The binder covers a surface of a four helix bundle protein from Verrucomicrobiae where helices meet an N-terminal loop and a short loop between helices. This surface mixes hydrophobic side chains with polar and charged ones, and the binder is a nanobody of 116 residues.

Target sequence: MEEREPTYDLEERTFQFALAVRLCISKFQWTKTQWSDCDQLLRSSGSVAANYIEANNAVSKPDFLFRIRIAKKEASESKLWLRLLGETSENESTQAALSVLFKESDELTRILATILRNSK

Starting nanobody: EVQLVESGGGLVQAGGSLGLSCSASGLDISVFTMGWYRQAPGKQREFVARITMRGRTDYADTVKGRFTISRDNAKNTVYLQMNSLKPEDTAVYYCSSALNRFFDYWGQGTLVTVSS

Modelled complex:
Amino acid sequence: MEEREPTYDLEERTFQFALAVRLCISKFQWTKTQWSDCDQLLRSSGSVAANYIEANNAVSKPDFLFRIRIAKKEASESKLWLRLLGETSENESTQAALSVLFKESDELTRILATILRNSK
Amino acid sequence: EVQLVESGGGLVQAGGSLGLSCSASGLDISVFTMGWYRQAPGKQREFVARITMRGRTDYADTVKGRFTISRDNAKNTVYLQMNSLKPEDTAVYYCSSALNRFFDYWGQGTLVTVSS
Repeated sequence: MEEREPTYDLEERTFQFALAVRLCISKFQWTKTQWSDCDQLLRSSGSVAANYIEANNAVSKPDFLFRIRIAKKEASESKLWLRLLGETSENESTQAALSVLFKESDELTRILATILRNSK
Repeated sequence: EVQLVESGGGLVQAGGSLGLSCSASGLDISVFTMGWYRQAPGKQREFVARITMRGRTDYADTVKGRFTISRDNAKNTVYLQMNSLKPEDTAVYYCSSALNRFFDYWGQGTLVTVSS
């Protein structure tokens, strides 16, 4: 049976999520009380992508799943920061951008959970 | 236990149509790129079509415009609609499900024979 090329669909998707967060943060103005949430979001969103890359470089299935668990945790945490930034922002354009990112972080959380369930 | 089970193969006249389906069990296909590959007698297995989790499709040049891949995640099933079939399309067709080397699954194959 001919070996098939692996897919990196999720690796690119998590990278694009982290990038979109950075572009959103750099595009808009933030209040002083929001600065910490932006910093946390930058860390957590980047960590989703970083841990997925590490999962793809895992040496074993348990190592892979460990990294997926961390990525899921960070995607879930990104939801928190995105919600906090959204609830504390009054600008409609800012709120719309944060809502798109929140939906993506939620979808990533669910996808990563599904991978963990498929590991049985 | 993970299983991918193809169905819908058979004998069809050139110019005809045939629909294949692939049912998954023990696996939630929603997080996977799903695909179809085929192997004619004496030849290497070749790519036919793939569909990503977001629904983007890609086709081998030899089947573009004639074959359509689709997925129904709610039914945990992937489809291959084959139109304008040619004798060259005769092969065993395999369903595939891939995420990475730890999550890489294949079906048993279903035979499609296109007679002139």

Residues are numbered sequentially along each chain, not by an antibody scheme. Every structure and binding outcome here is a computer prediction, with nothing measured. Each mutant is made from, and compared with, the best design so far, called the incumbent. All mutations are in the nanobody.

What does L27Q+F32Y do in CDR1?

Result: Predicted binding is greatly improved, and this mutant becomes the incumbent. L27 and F32 both simply lay against target N118. Q27 keeps that contact and hydrogen bonds to the N118 backbone, while Y32 also hydrogen bonds to N118. Polar partners plausibly suit an asparagine better, though the credit cannot be divided between them.

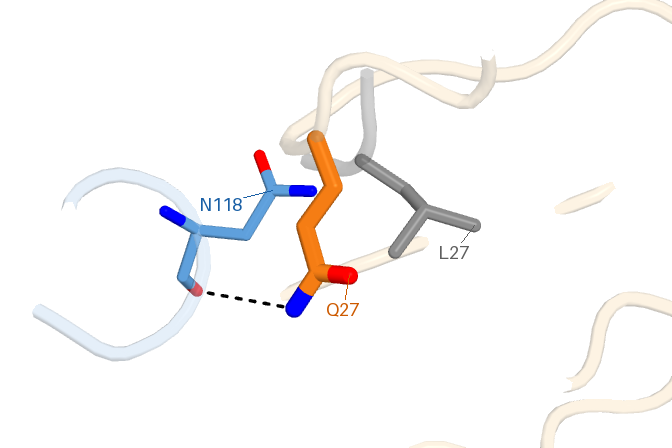
L27Q beside target N118, with the old side chain in gray, the new one in orange and target residues in blue. Throughout, dashed lines are the polar contacts of just the one model drawn; the text counts only contacts that most of the models share.

How does Y32R+T33N fare in CDR1?

Result: Predicted binding is sharply reduced, and the pair is discarded. Y32 hydrogen bonded to target N118, and T33 rested on target T7. The mutant cannot be placed reliably, so its contacts are unknown and neither mutation can be singled out.

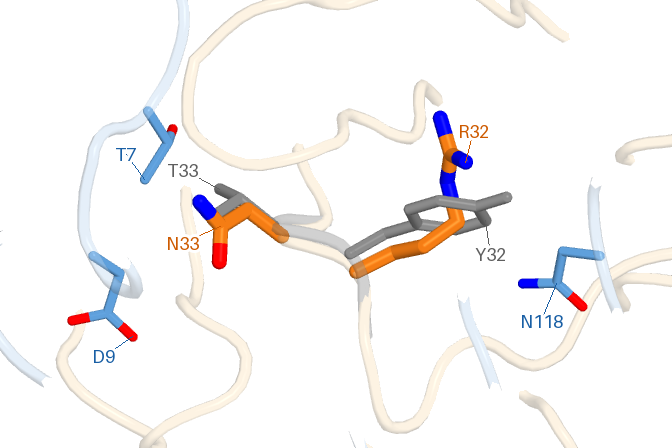
Y32R+T33N laid onto the earlier design's pose, with target T7, D9 and N118.

What happens with R50Q in CDR2?

Result: Predicted binding is essentially unchanged, so the incumbent stays. R50 had no steady partner, whereas Q50 touches target P6 and hydrogen bonds to the side chain and backbone of T7. Nanobody T33 and T52 also gain contacts with this loop. The contacts do not explain why these additions bring no benefit.

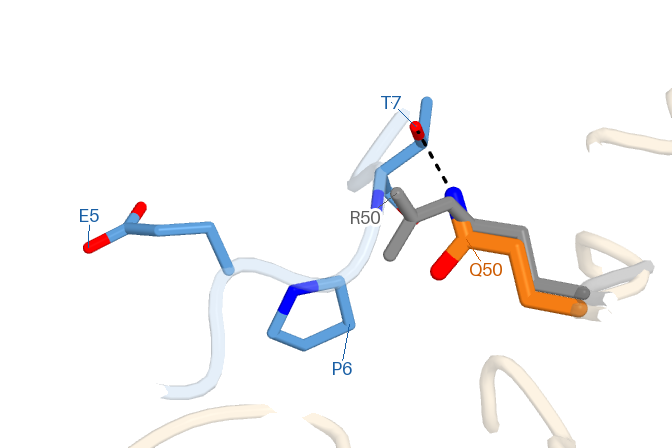
R50Q with target E5, P6 and T7.

What is the effect of D28M+L99F, in CDR1 and CDR3?

Result: A large reduction in predicted binding rules this mutant out. D28 touched target T114 and bonded to N118 through its backbone, while L99 nestled against target F64 and I115. No dependable pose emerges. Phenylalanine may be too bulky for the leucine's place, but the loss of aspartate could matter too.

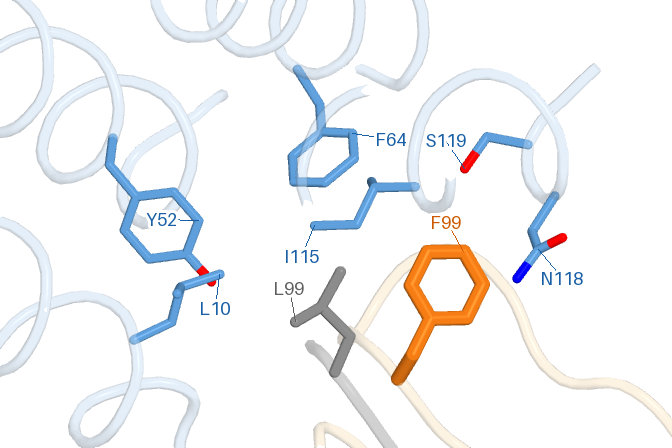
L99F with target L10, Y52, F64, I115, N118 and S119.

What does Y105F do in CDR3?

Result: Predicted binding stays about the same, and Y105 is retained. The tyrosine only grazed target R4, and phenylalanine has no consistent contact. The hydroxyl appears to matter little at this edge of the interface.

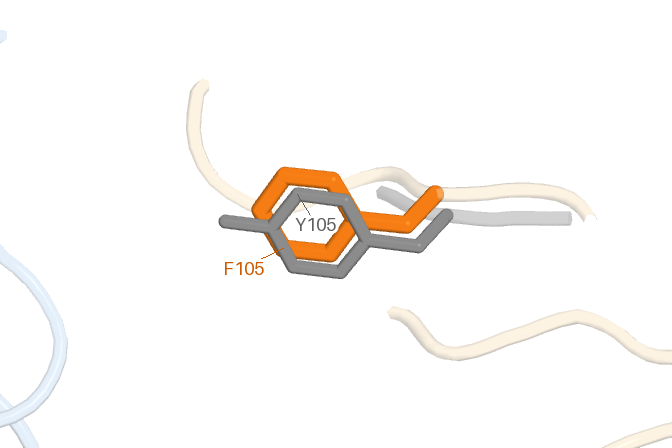
Y105F, with no target residue close enough to draw.

How does R101W+D104E fare in CDR3?

Result: Predicted binding is greatly reduced, so neither mutation is kept. R101 hydrogen bonded to the backbone of target A58, which W101 merely brushes. D104 formed a salt bridge with target R4, and the longer E104 loses it despite carrying the same charge. The nanobody shifts, its T52 reaching target D9 and its M53 leaving target L10.

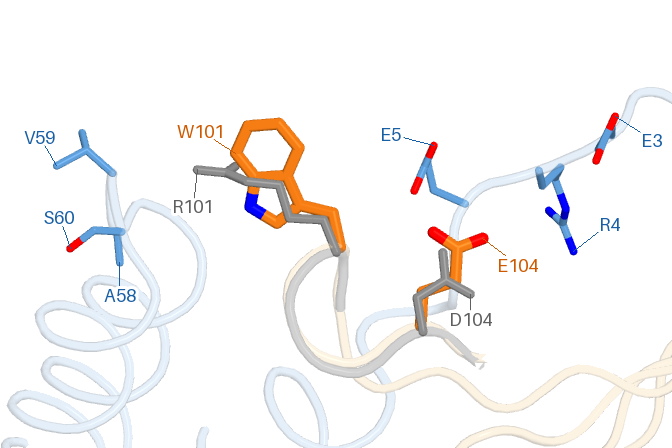
R101W+D104E with target E3, R4, E5, A58, V59 and S60.

What happens with Q27L+R54G, in CDR1 and CDR2?

Result: The incumbent stands, as predicted binding is strongly reduced. L27 still touches target N118 but cannot make the glutamine's hydrogen bond. R54 lay against the like-charged target R13 and formed a salt bridge with target E104, whereas G54 offers just a backbone bond to target D9. The pose moves, and nanobody Y32 loses its bond to N118. Either mutation could be responsible.

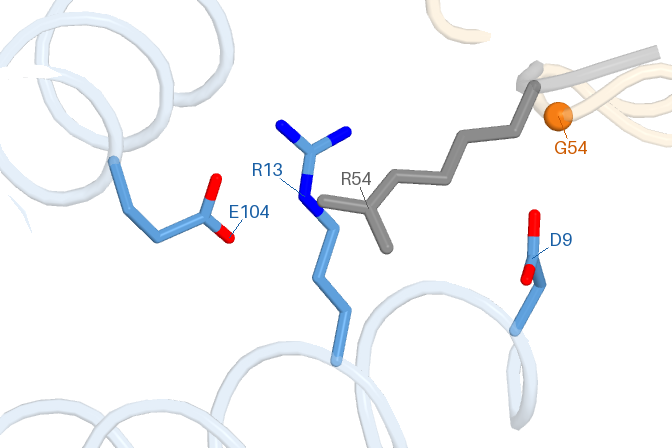
R54G with target D9, R13 and E104.

What is the effect of N100T in CDR3?

Result: Predicted binding is reduced, and N100 remains. Both side chains lie against target F64, so the contacts do not explain the loss. Asparagine may better support the shape of the loop.

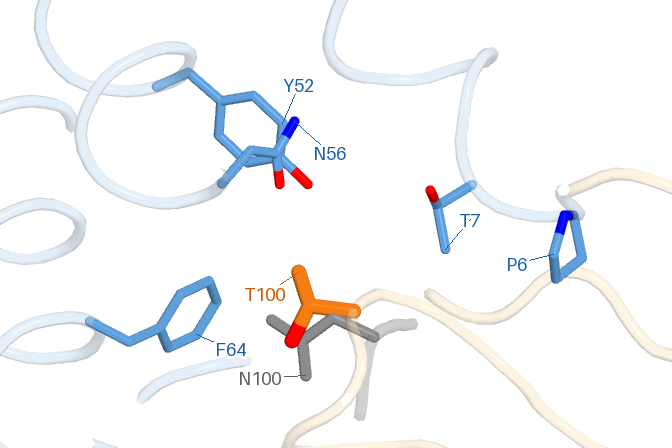
N100T with target P6, T7, Y52, N56 and F64.

What does Y32P+D104T do, in CDR1 and CDR3?

Result: Predicted binding is much reduced, and the mutant is dropped. Its position on the target is uncertain. Proline lacks the hydroxyl that Y32 could offer target N118, and threonine lacks the charge that paired D104 with target R4. Either loss, or proline's rigid backbone, could contribute.

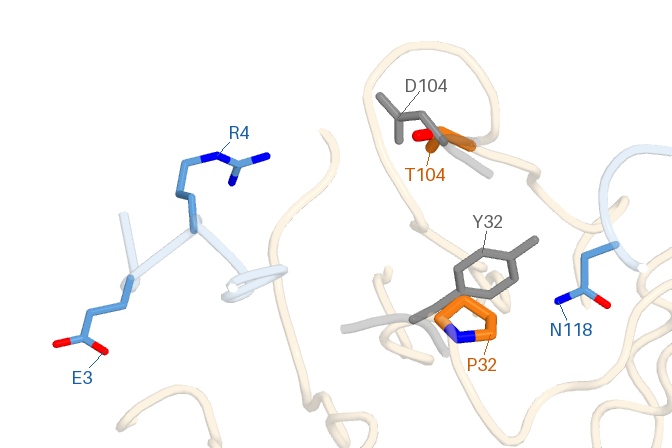
Y32P+D104T with target E3, R4 and N118.

How does S97N fare in CDR3?

Result: This mutation greatly reduces predicted binding and is set aside. S97 hardly reached target R4, and N97 has no steady partner. The main changes lie elsewhere: nanobody L99 leaves target F64 and I115, and Q27 loses its bond to the target N118 backbone. A small residue here may help position CDR3.

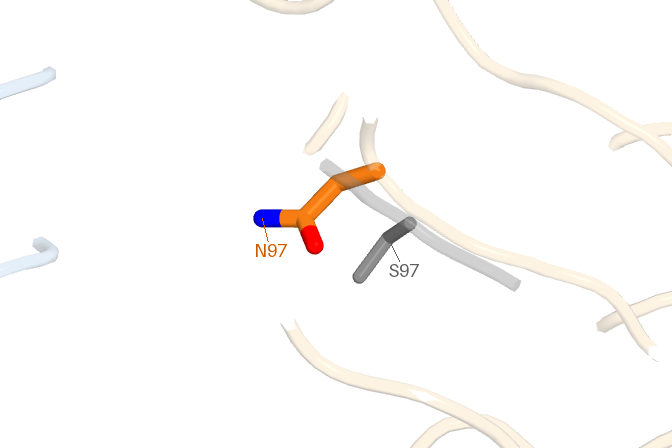
S97N, with no target residue close enough to draw.

What happens with L99N in CDR3?

Result: Predicted binding is reduced by a wide margin, so leucine stays. L99 sat against target F64 and I115, while N99 only skims target Y8, Y52 and N56. Nanobody Q27 loses its hydrogen bond to target N118, and F103 loses contact with it. This isolated change suggests that the hydrophobic patch is poorly served by a small polar amide.

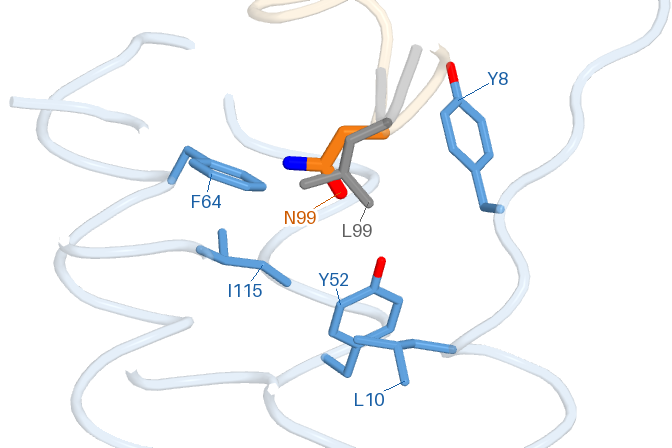
L99N with target Y8, L10, Y52, F64 and I115.

What is the effect of Y32R+R54E, in CDR1 and CDR2?

Result: Predicted binding is severely reduced, leaving the incumbent in place. No reliable pose is found. Glutamate at 54 might attract target R13, but it could also repel target E104, the arginine's salt bridge partner. Y32R, which removes the tyrosine bonded to target N118, appears in an earlier poor mutant too, so the charge reversal cannot be judged alone.

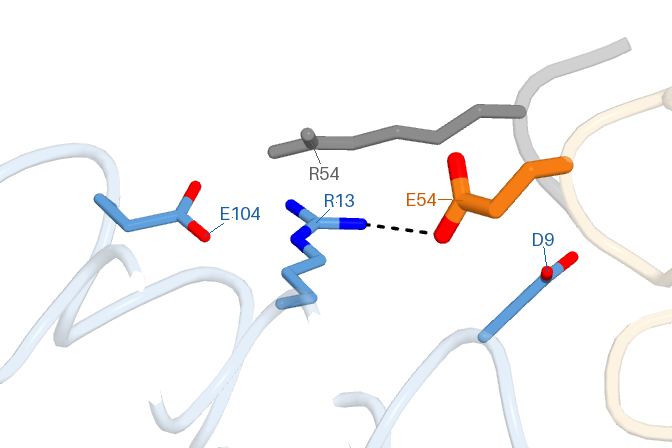
R54E with target D9, R13 and E104.

What does N100V+F102L do in CDR3?

Result: The pair is rejected, with predicted binding greatly reduced. N100 touched target F64, and the F102 ring spread across target S60, K61 and F64. The new pose is too uncertain to read. Leucine may cover less of that surface, and valine is branched near the backbone like the unfavorable threonine at 100.

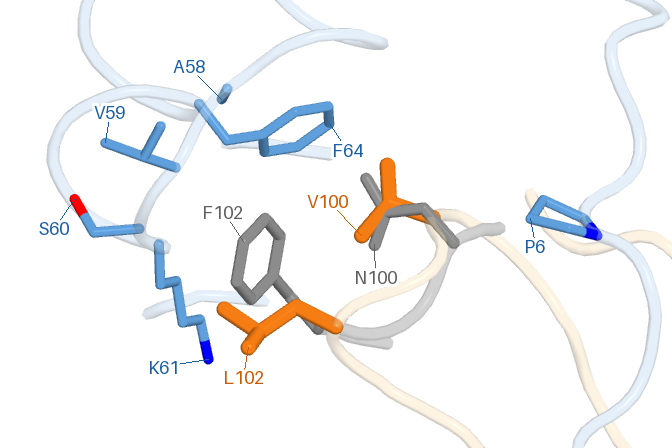
N100V+F102L laid onto the earlier design's pose, with target P6, A58, V59, S60, K61 and F64.

How does A98Y+R101K fare in CDR3?

Result: Predicted binding is improved, and both mutations enter the incumbent. A98 scarcely met target R4, whereas the larger Y98 lies against it. K101 gives up the arginine's hydrogen bond to the target A58 backbone and makes only glancing contact. The added aromatic surface is a plausible source of the gain, although neither mutation is tested alone.

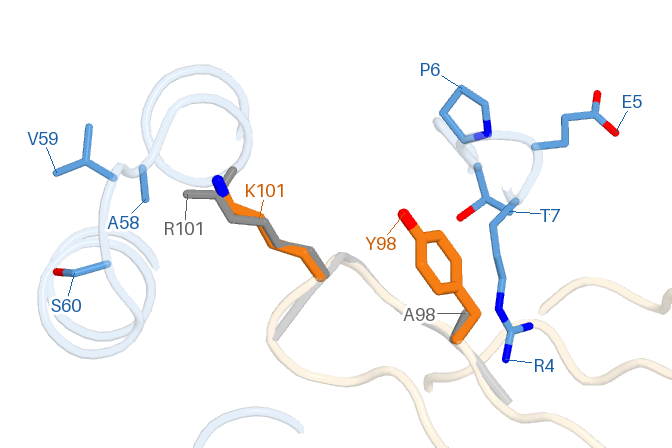
A98Y+R101K with target R4, E5, P6, T7, A58, V59 and S60.

What happens with L99Q+F103K in CDR3?

Result: Predicted binding is steeply reduced, and the incumbent holds. L99 contacted target F64 and I115, and F103 spanned target K61, F64, N118 and S119. Neither replacement finds a lasting partner, and nanobody S96, Y98 and W106 all lose target R4. Polar side chains probably suit the area around F64 poorly, and lysine may also be repelled by K61.

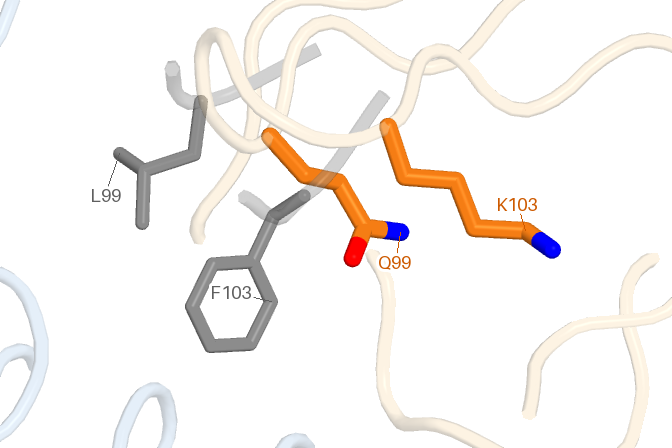
L99Q+F103K, with the old binder laid onto the new pose and no target residue close enough to draw.

What is the effect of D28T in CDR1?

Result: With predicted binding reduced, D28 is kept. Threonine preserves both the contact with target T114 and the backbone bond to N118, and nanobody W106 gains a contact with target M1. These contacts leave the decline unexplained.

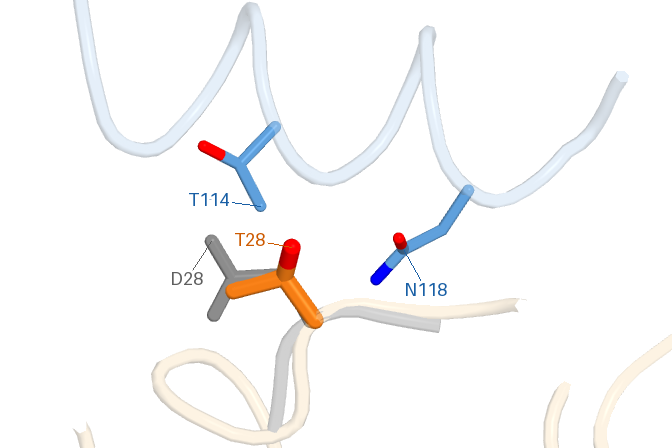
D28T with target T114 and N118.

What does T33Q+N100M do, in CDR1 and CDR3?

Result: Predicted binding is reduced, so neither mutation advances. Q33 trades the threonine's contact with target T7 for a hydrogen bond to target E5, while nanobody R50 loses the salt bridge it makes with E5 in this incumbent. M100 touches target F64 as asparagine did, but nanobody F103 leaves target N118. The new bond may simply displace an existing interaction.

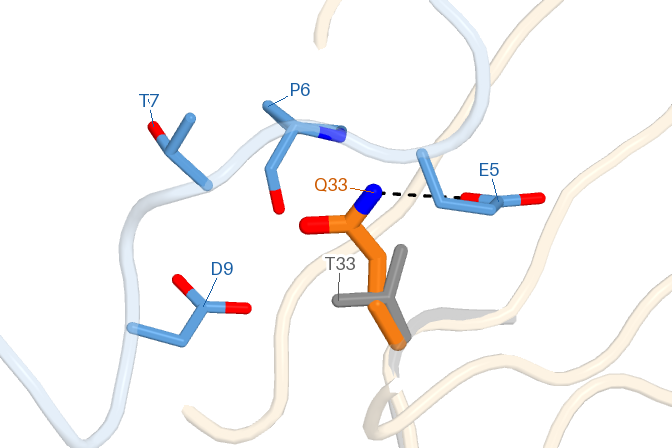
T33Q with target E5, P6, T7 and D9.

How does K101R+F102E fare in CDR3?

Result: Predicted binding suffers a large reduction, and the pair is discarded. K101 brushed target A58, and F102 covered target A58, S60, K61 and F64. Neither new residue holds a contact. The nanobody shifts, pulling its L99 off target I115 and its F103 off F64. Since earlier incumbents carried R101, replacing the ring with a charge is the likelier cause.

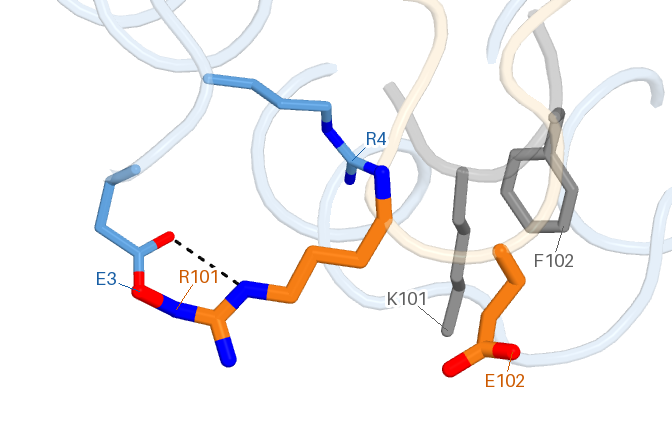
K101R+F102E, with the old binder laid onto the new pose, and target E3 and R4.

What happens with R50Q in CDR2, on the incumbent carrying Y98 and K101?

Result: Predicted binding is improved, making this the new incumbent. Q50 exchanges the arginine's salt bridge with target E5 for hydrogen bonds to the side chain and backbone of target T7. Nanobody T33 bonds to the T7 backbone, V31 bonds through its own backbone to target Y8, and M53 settles against Y8. The same mutation made no difference earlier, so its value seems to depend on the surrounding residues, perhaps Y98 beside the same target loop.

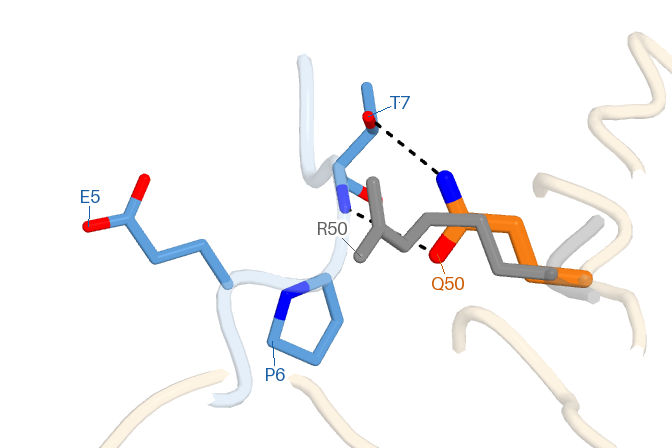
R50Q with target E5, P6 and T7.

The best design overall is this one, carrying L27Q+F32Y+R50Q+A98Y+R101K. Its predicted binding is greatly improved over the start, and its interface is modelled with confidence.

Final nanobody: EVQLVESGGGLVQAGGSLGLSCSASGQDISVYTMGWYRQAPGKQREFVAQITMRGRTDYADTVKGRFTISRDNAKNTVYLQMNSLKPEDTAVYYCSSYLNKFFDYWGQGTLVTVSS

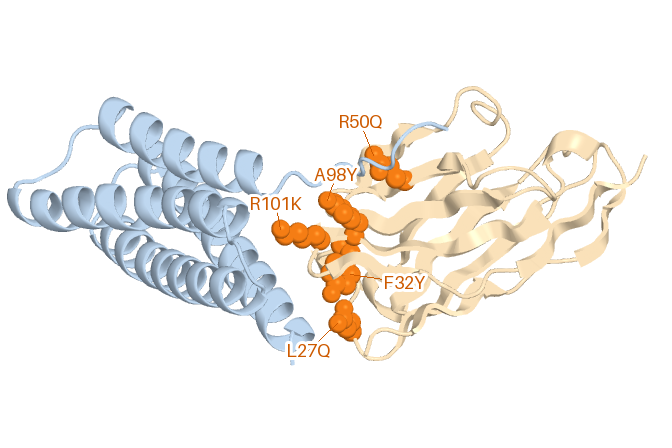
The whole final complex, with the target in pale blue, the binder in pale orange and side chains that differ from the start as orange spheres.

What, then, does this target want from a binder? The predictions favor hydrophobic side chains around target F64 and I115: leucine at nanobody position 99 and phenylalanines at 102 and 103, with V31 and M53 covering the neighboring patch at I111. At target N118 they favor hydrogen bonding partners, Q27 and Y32, alongside D28. Along the N-terminal loop they favor Q50 and T33 bonding to target T7, together with Y98, which in the final design lies against target P6 and Y8.

They also favor keeping a small serine at 97 and asparagine at 100, although neither makes a notable contact in the final design. The case for R54 and D104 is weaker, because each is changed only in pairs and their salt bridges are absent from the final model. The predictions argue against polar or charged replacements in the hydrophobic part of CDR3, and against assuming that a similar side chain or an extra hydrogen bond will help.